Reshaping a helical minibinder against a tetracycline repressor-like domain

The target, a tetracycline repressor-like C-terminal domain-containing protein from Actinomycetes: MAEELHTQVARYGTLRPGRPGLEDLIREYLSPEHRDNPGVGCPSAALLDEIGRCEDGTRQAYSDGARAILEEISARLTPEDPRSAQAKAIGLFTMLVGTLQLSRALSDQKHADEVLELGIENALAFMG

The starting binder, 91 residues long: SEELEDVEEIARLLARINKILRKAPINSKLGSVFLYIMFFGPEDAEEAVESAADDIEDLTEDDREFIELLRELVKVLRRRRRRRARRRAAQ

Structure prediction before any mutation:
């Protein structure tokens, strides 16, 4: 378990520039290994569930921090003009989180696997 | 509560990270580590942060501050995960 996740994280420090790096991220995020390890899940998704109960100051800080995540995605989509990729970064982020959560909610493993596979295809096509 | 305090601390760290990213160029290896931490969590992230820091020649002051924020982020994320695991085991 930790060794498998470490192998995936090892690619982390060697993430290829631009879109190839995002493709690796997409495939790792929507992997059966990630789906089956909810305790080692995405901090970004976990924070979304909890922020709504926070005071306004904390919600503002998260709003600022979420921008950082989205801008790192945008910079890898369109390095020369990241603002033009802002909508795609938001779309990609929500597709990843939503797809993984949907797959985790399904009891039929065959159906859950299909959601992941189609989710990868959708995300890659969405990036264009 | 402890959960709410952890969320608040993480939010503040993310805001500080955002502030640096908006003010100065940061080495892309650090951005990559940050992105992976936020999608995959803190396991083995400590090693990834230190490996990236060691691989960067001529760290800027902003790079160094970013590295410290990543270290703090990993610590808080690990603490939160341990607290949640203990609560699940107790139920």
């Amino acid at each position: 378990m930790a060794e498998e996740l470490h192998t995936q994280v090892a690619r982390y420090g060697t993430l290829r520039p631009g879109r190839p790096g995002l493709e690796d991220l997409i495939r790792e995020y929507l992997s059966p290994e990630h789906r089956d390890n909810p305790g080692v899940g995405c901090p970004s998704a976990a924070l979304l569930d909890e922020i709504g109960r926070c005071e306004d100051g904390t919600r503002q800080a998260y709003s600022d921090g979420a921008r950082a995540i989205l801008e790192e995605i945008s910079a890898r989509l369109t390095p020369e003009d990241p603002r033009s990729a802002q909508a795609k970064a938001i779309g990609l982020f929500t597709m990843l989180v939503g797809t993984l959560q949907l797959s985790r909610a399904l009891s039929d493993q065959k159906h859950a696997d299909e959601v992941l596979e189609l989710g990868i295809e959708n995300a890659l096509a969405f990036m264009g | 509560s402890e959960e709410l305090e952890d969320v608040e601390e993480i939010a503040r760290l993310l805001a500080r990270i955002n502030k640096i990213l908006r003010k100065a160029p940061i080495n892309s290896k650090l951005g990559s580590v940050f992105l992976y931490i936020m999608f995959f969590g803190p396991e083995d992230a400590e090693e990834a942060v230190e490996s990236a820091a060691d691989d960067i020649e001529d760290l800027t002051e902003d790079d160094r501050e970013f590295i410290e924020l990543l270290r703090e982020l990993v610590k808080v994320l690990r603490r939160r995960r341990r607290r949640r695991a203990r609560r699940r085991a107790a139920q």

The site is mostly helical. It includes the target's hydrophobic L25, Y29, L47, Y62, I69, I73 and F93, along with charged residues such as E50, E71, E72 and R76. Every structure and binding effect here is computed, and none is measured. Each round makes one or more swaps in the parent sequence, the best binder so far.

Round 1 makes E8Q and A15L in helix 1, where E8 rests on target T58 near the like-charged E55, and A15 touches target A61. Computed binding holds about level, and the parent stays. Q8 removes the charge pairing and L15 reaches target D64, but binder R22 loses its salt bridge to target E71, so gains and losses may cancel.

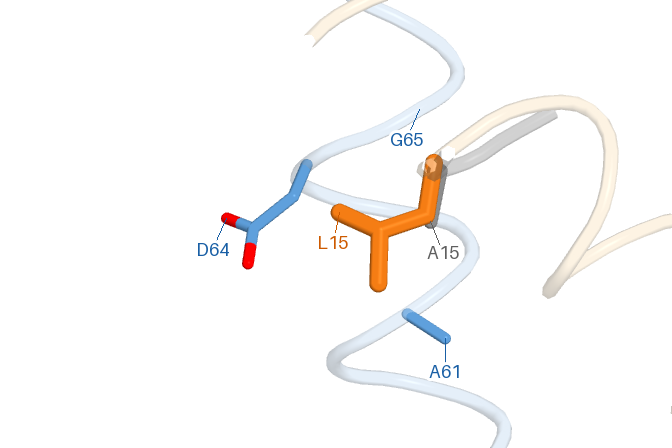
A15L beside target A61, D64 and G65, with the old side chain gray, the new one orange and target residues blue. Dashes in these pictures mark polar contacts in a single prediction; the text follows the consensus of the predictions, so the two can differ.

Round 2 combines A15K, N18D, G31V and G41P. N18 hydrogen-bonds to the backbone of target D64 and A68, A15 meets target A61, and both glycines make only glancing contact. Computed binding goes down, and the set is dropped. D18 pairs with target R67 but loses those hydrogen bonds and sits near the acidic E71, one possible cost among four changes.

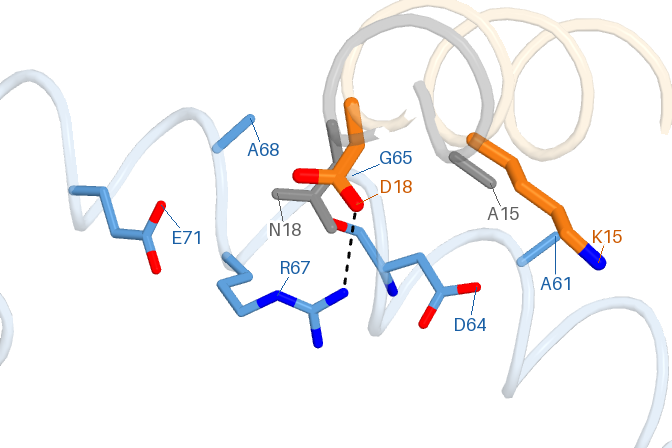
N18D and A15K with target A61, D64, R67, A68 and E71.

Round 3 tries I10L, I37F, F39W and E43R. F39, in helix 2, nestles among target L25, Y29, I73 and F93, while I10 touches target L47 and the other two skim the surface. The combination is predicted to impair binding and is discarded. W39 also reaches target L96, but binder R84 loses its salt bridge to target E50. The larger ring may shift the fit.

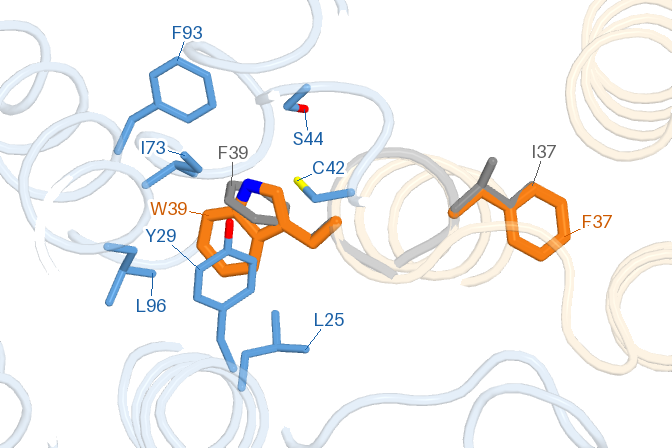
F39W and I37F with target L25, Y29, I73, F93 and L96.

Round 4 brings I10F, L14M, F39Y and R84L. The old residues meet, respectively, target L47, G65, the hydrophobic pocket around F93, and E50. Computed binding goes down sharply, leaving the parent in place. The first three replacements all touch more target residues, but L84 gives up the salt bridge. Placing tyrosine's hydroxyl in an oily pocket could add a further cost.

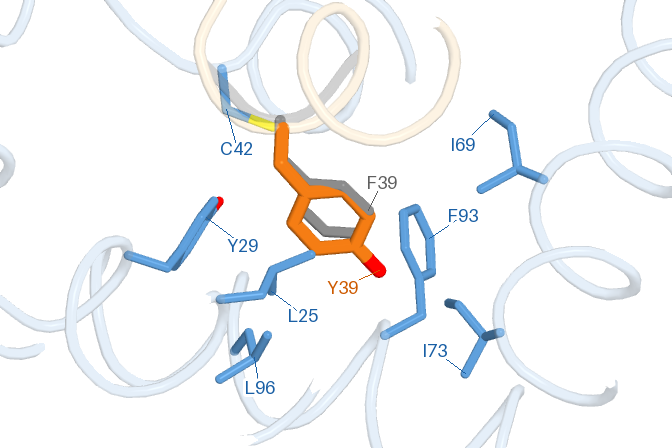
F39Y among target L25, Y29, I69, I73, F93 and L96.

Round 5 tests L35Y alone, replacing a helix 2 leucine that lies against target L25, E72 and I73. The swap is predicted to impair binding and is not kept. Y35 picks up target T14 and R76 but leaves I73, suggesting that the ring fits this hydrophobic spot less well than leucine.

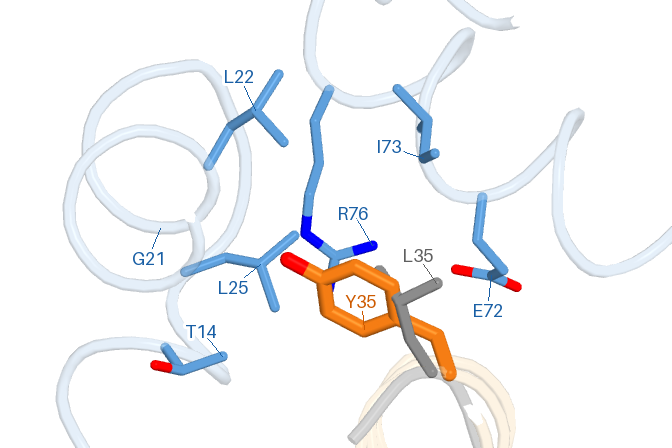
L35Y with target T14, L25, E72, I73 and R76.

Round 6 turns to helix 3 with A48L and S51K. A48 grazes target V9 and Y12, and S51 has no lasting contact. Computed binding goes up, and both swaps enter the parent sequence. L48 settles against target V9 and G13, while K51 finds no stable partner. Added hydrophobic coverage is the likelier explanation, though neither swap is tested alone.

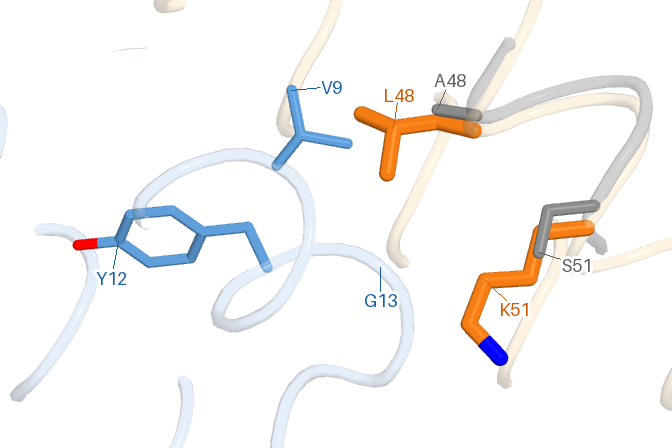
A48L and S51K, with target V9, Y12 and G13.

Round 7 pairs V7A with R80V. Both old residues engage target E50, V7 by packing and R80, from helix 4, through a salt bridge. Computed binding goes down, and the pair is rejected. A7 only brushes the surface and V80 loses contact, so either shortening could be responsible.

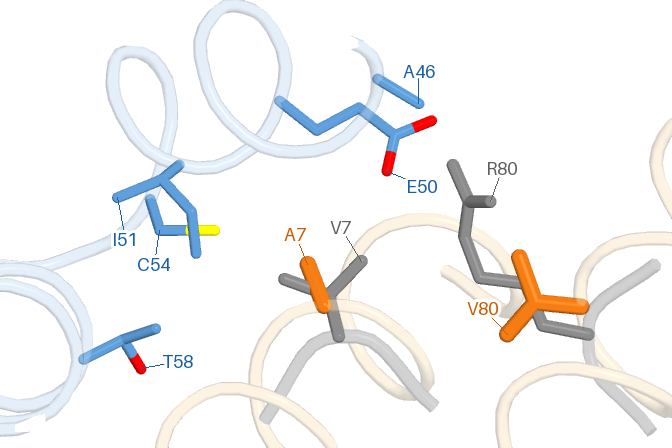
V7A and R80V near target E50, I51, C54 and T58.

Round 8 makes A11N, S32K, L35F and R81I. A11 sits against target A61 and Y62, S32 touches target L15 and hydrogen-bonds to R76, L35 meets target E72 and R76, and R81 grazes target G39 and V40. The set is predicted to impair binding severely and is abandoned. No reliable bound arrangement emerges, so there are no new contacts to explain the loss.

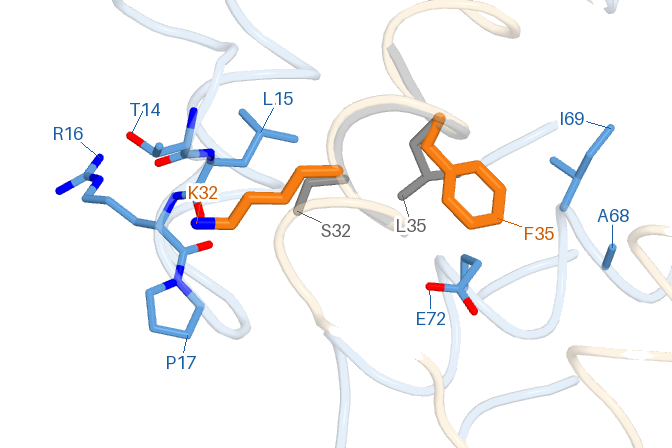
L35F and S32K, with the variant laid onto the parent's pose, near target T14, L15, I69 and E72.

Round 9 combines G31I and L48A. G31 lies just by target E72 and R76, and L48 covers target V9 and G13. Computed binding goes down, so the parent stands. A48 lets go of V9, which fits a useful role for leucine. However, I31 now presses on E72, and binder S28 loses its backbone hydrogen bond to R76, so either swap may contribute.

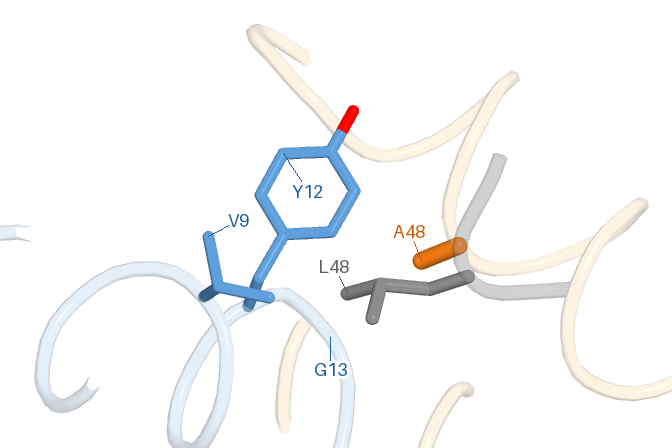
L48A beside target V9, Y12 and G13.

Round 10 introduces A15F and M38F. A15 touches target A61, while M38 lies on target P43 and I69 and hydrogen-bonds through its backbone to S44. Computed binding goes down steeply, and neither is retained. F15 adds target D64 and F38 reaches target F93, but the S44 bonds vanish. A rigid ring at 38 may hold the backbones apart.

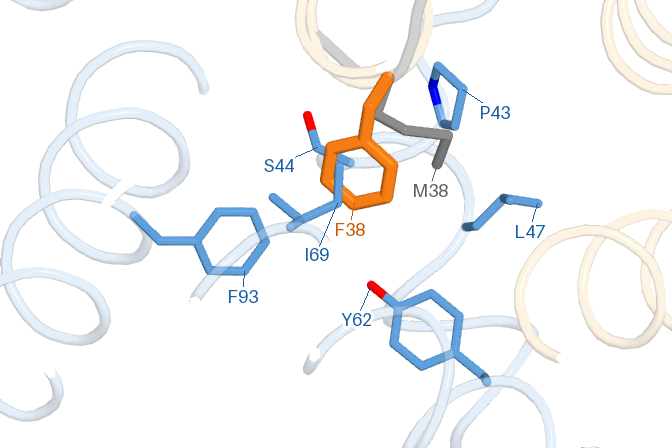
M38F with target P43, S44, I69 and F93.

Round 11 makes the single swap F40M, where the helix 2 phenylalanine contacts target L25, E28, Y29 and H34. It is predicted to improve binding and joins the parent sequence. M40 keeps the last three contacts, and binder Y36 gains a hydrogen bond to target R11 and contact with T14. The flexible side chain may let this helix settle better.

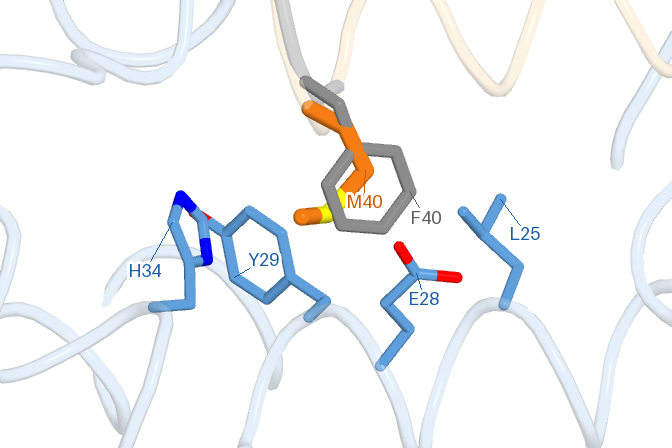
F40M among target L25, E28, Y29 and H34.

Round 12 tries E8H and M38I, at the contact with target T58 and the backbone link to target S44. Computed binding is essentially unchanged, and the parent is retained. H8 hydrogen-bonds to T58. I38 loses target P43 but, unlike phenylalanine, preserves the backbone-to-backbone bond, which may be why it is tolerated.

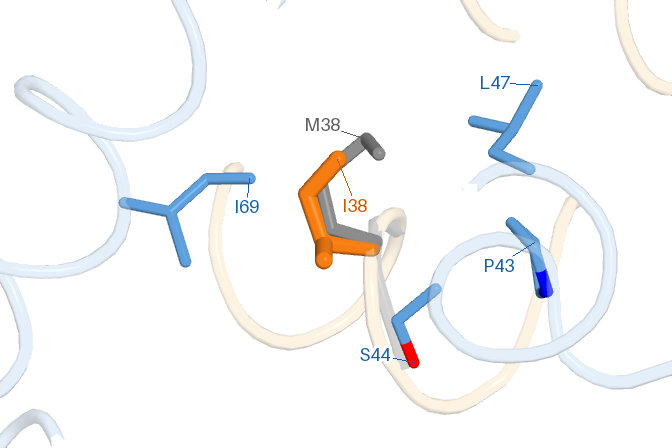
M38I with target P43, S44, L47 and I69.

Round 13 pairs E8R with L14F, whose old residues rest on target T58 and G65, respectively. The pair is predicted to impair binding greatly and is dropped. R8 forms a salt bridge with target E55, and F14 adds target Y62 and I69, yet binder S28 and Y36 lose hydrogen bonds. Since position 8 has accepted other swaps, a ring wedged against the target's glycine is the stronger suspect.

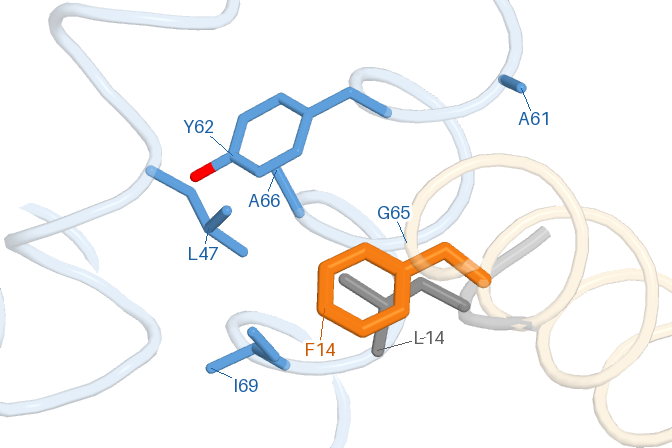
L14F against target Y62, G65 and I69.

Round 14 makes L4R, L21K, S32M and F34L. L4 grazes target C54, L21 lies on target A68 and E72, S32 meets target L15 and R76, and F34 covers target A68, I69 and E72. Computed binding goes up, and all four are carried forward. K21 keeps its packing while forming salt bridges to target E71 and E72, and M32 spreads over target T14, G21, L25 and R76. R4 and L34 make little contact. Charge matching and fuller packing plausibly help, but the credit cannot be divided.

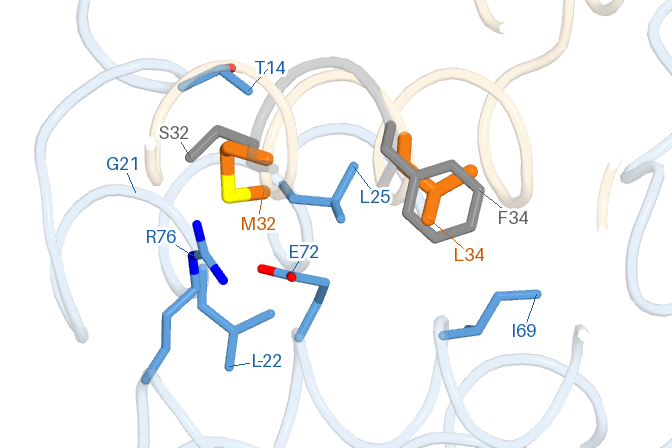
S32M and F34L with target T14, G21, L25, I69, E72 and R76.

Round 15 tests R22S, at the arginine paired with target E71. Computed binding hardly moves, and R22 stays. Both R22's and K21's bridges to E71 disappear, while binder N18 regains a hydrogen bond to the target D64 backbone. The E71 pairing therefore seems dispensable or easily offset.

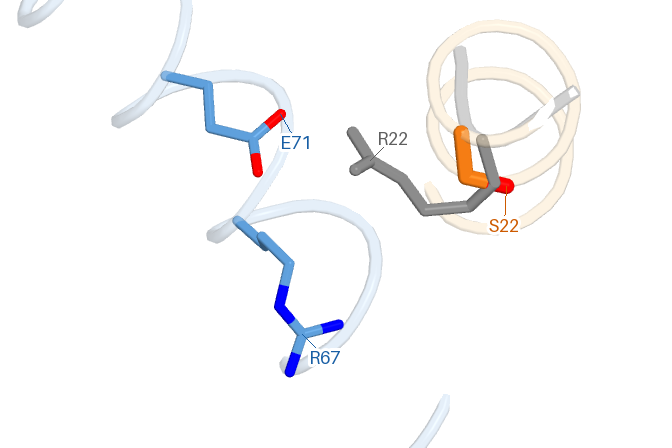
R22S near target R67 and E71.

Round 16 tests D44M, replacing a helix 3 aspartate close to the acidic target E28. The swap is predicted to leave binding much as it was and is not adopted. M44 finds no consistent partner, and the charge repulsion it removes was probably weak.

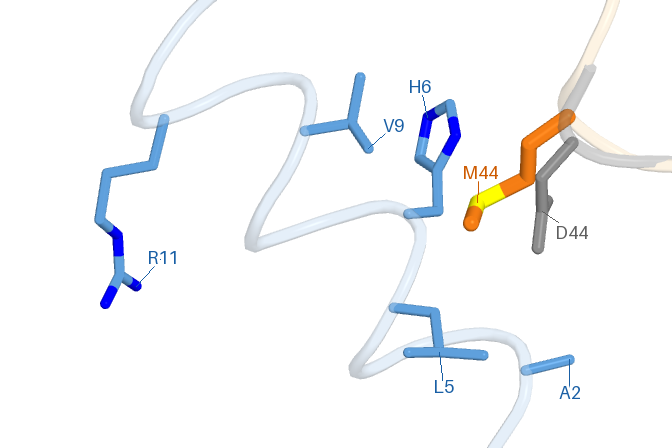
D44M near target L5, H6, V9 and R11.

Round 17 combines A11V, K21Y, L35F and D44Q. A11 meets target A61 and Y62, K21 bridges target E71 and E72, L35 lies on target I69, E72 and I73, and D44 neighbors target E28. Computed binding goes down by a wide margin, and the set is discarded. Y21 trades two salt bridges for one hydrogen bond, and Q44 makes a backbone hydrogen bond with target R11. V11 adds target T58 and F35 reaches target L22 and L25, possibly crowding the interface.

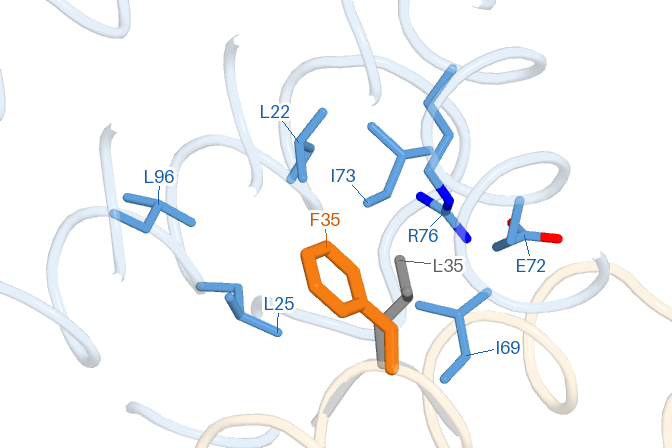
L35F among target L22, L25, I69 and I73.

The best design is the parent from round 14, carrying L4R, L21K, S32M, F34L, F40M, A48L and S51K. Its interface is modelled with confidence, and its predicted binding is far better than at the start.

Its sequence is: SEEREDVEEIARLLARINKIKRKAPINSKLGMVLLYIMFMGPEDAEELVEKAADDIEDLTEDDREFIELLRELVKVLRRRRRRRARRRAAQ

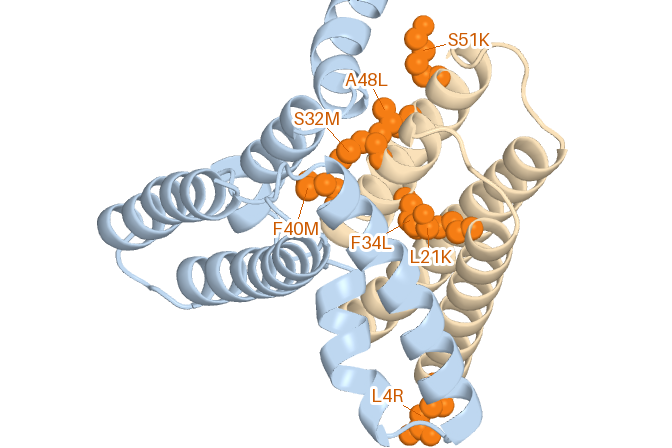
The final complex, with the target pale blue, the binder pale orange and side chains that differ from the start as orange spheres.

The predictions favor a hydrophobic core supplied by binder helix 2: phenylalanine at 39 in the pocket around target Y29, I73 and F93, leucine at 35 against target I73, and flexible methionine at 40. Position 38 does well with methionine or isoleucine, both preserving the backbone bond to target S44. Along helix 1, they favor keeping V7, I10, A11 and L14 against the target surface from L47 to I69. Lysine at 21 facing target E71 and E72, methionine at 32 and leucine at 48 also appear helpful, though each arrived with other swaps. Positions 8, 22 and 44 allow some freedom.

The predictions disfavor an aromatic ring at 35 and, on evidence from combined swaps only, rings at 14 or 38, larger residues at 11, 31 or 39, and loss of the helix 4 arginines near target E50. On this target, a side chain that touches more residues often comes with weaker computed binding, so fit appears to matter more than bulk.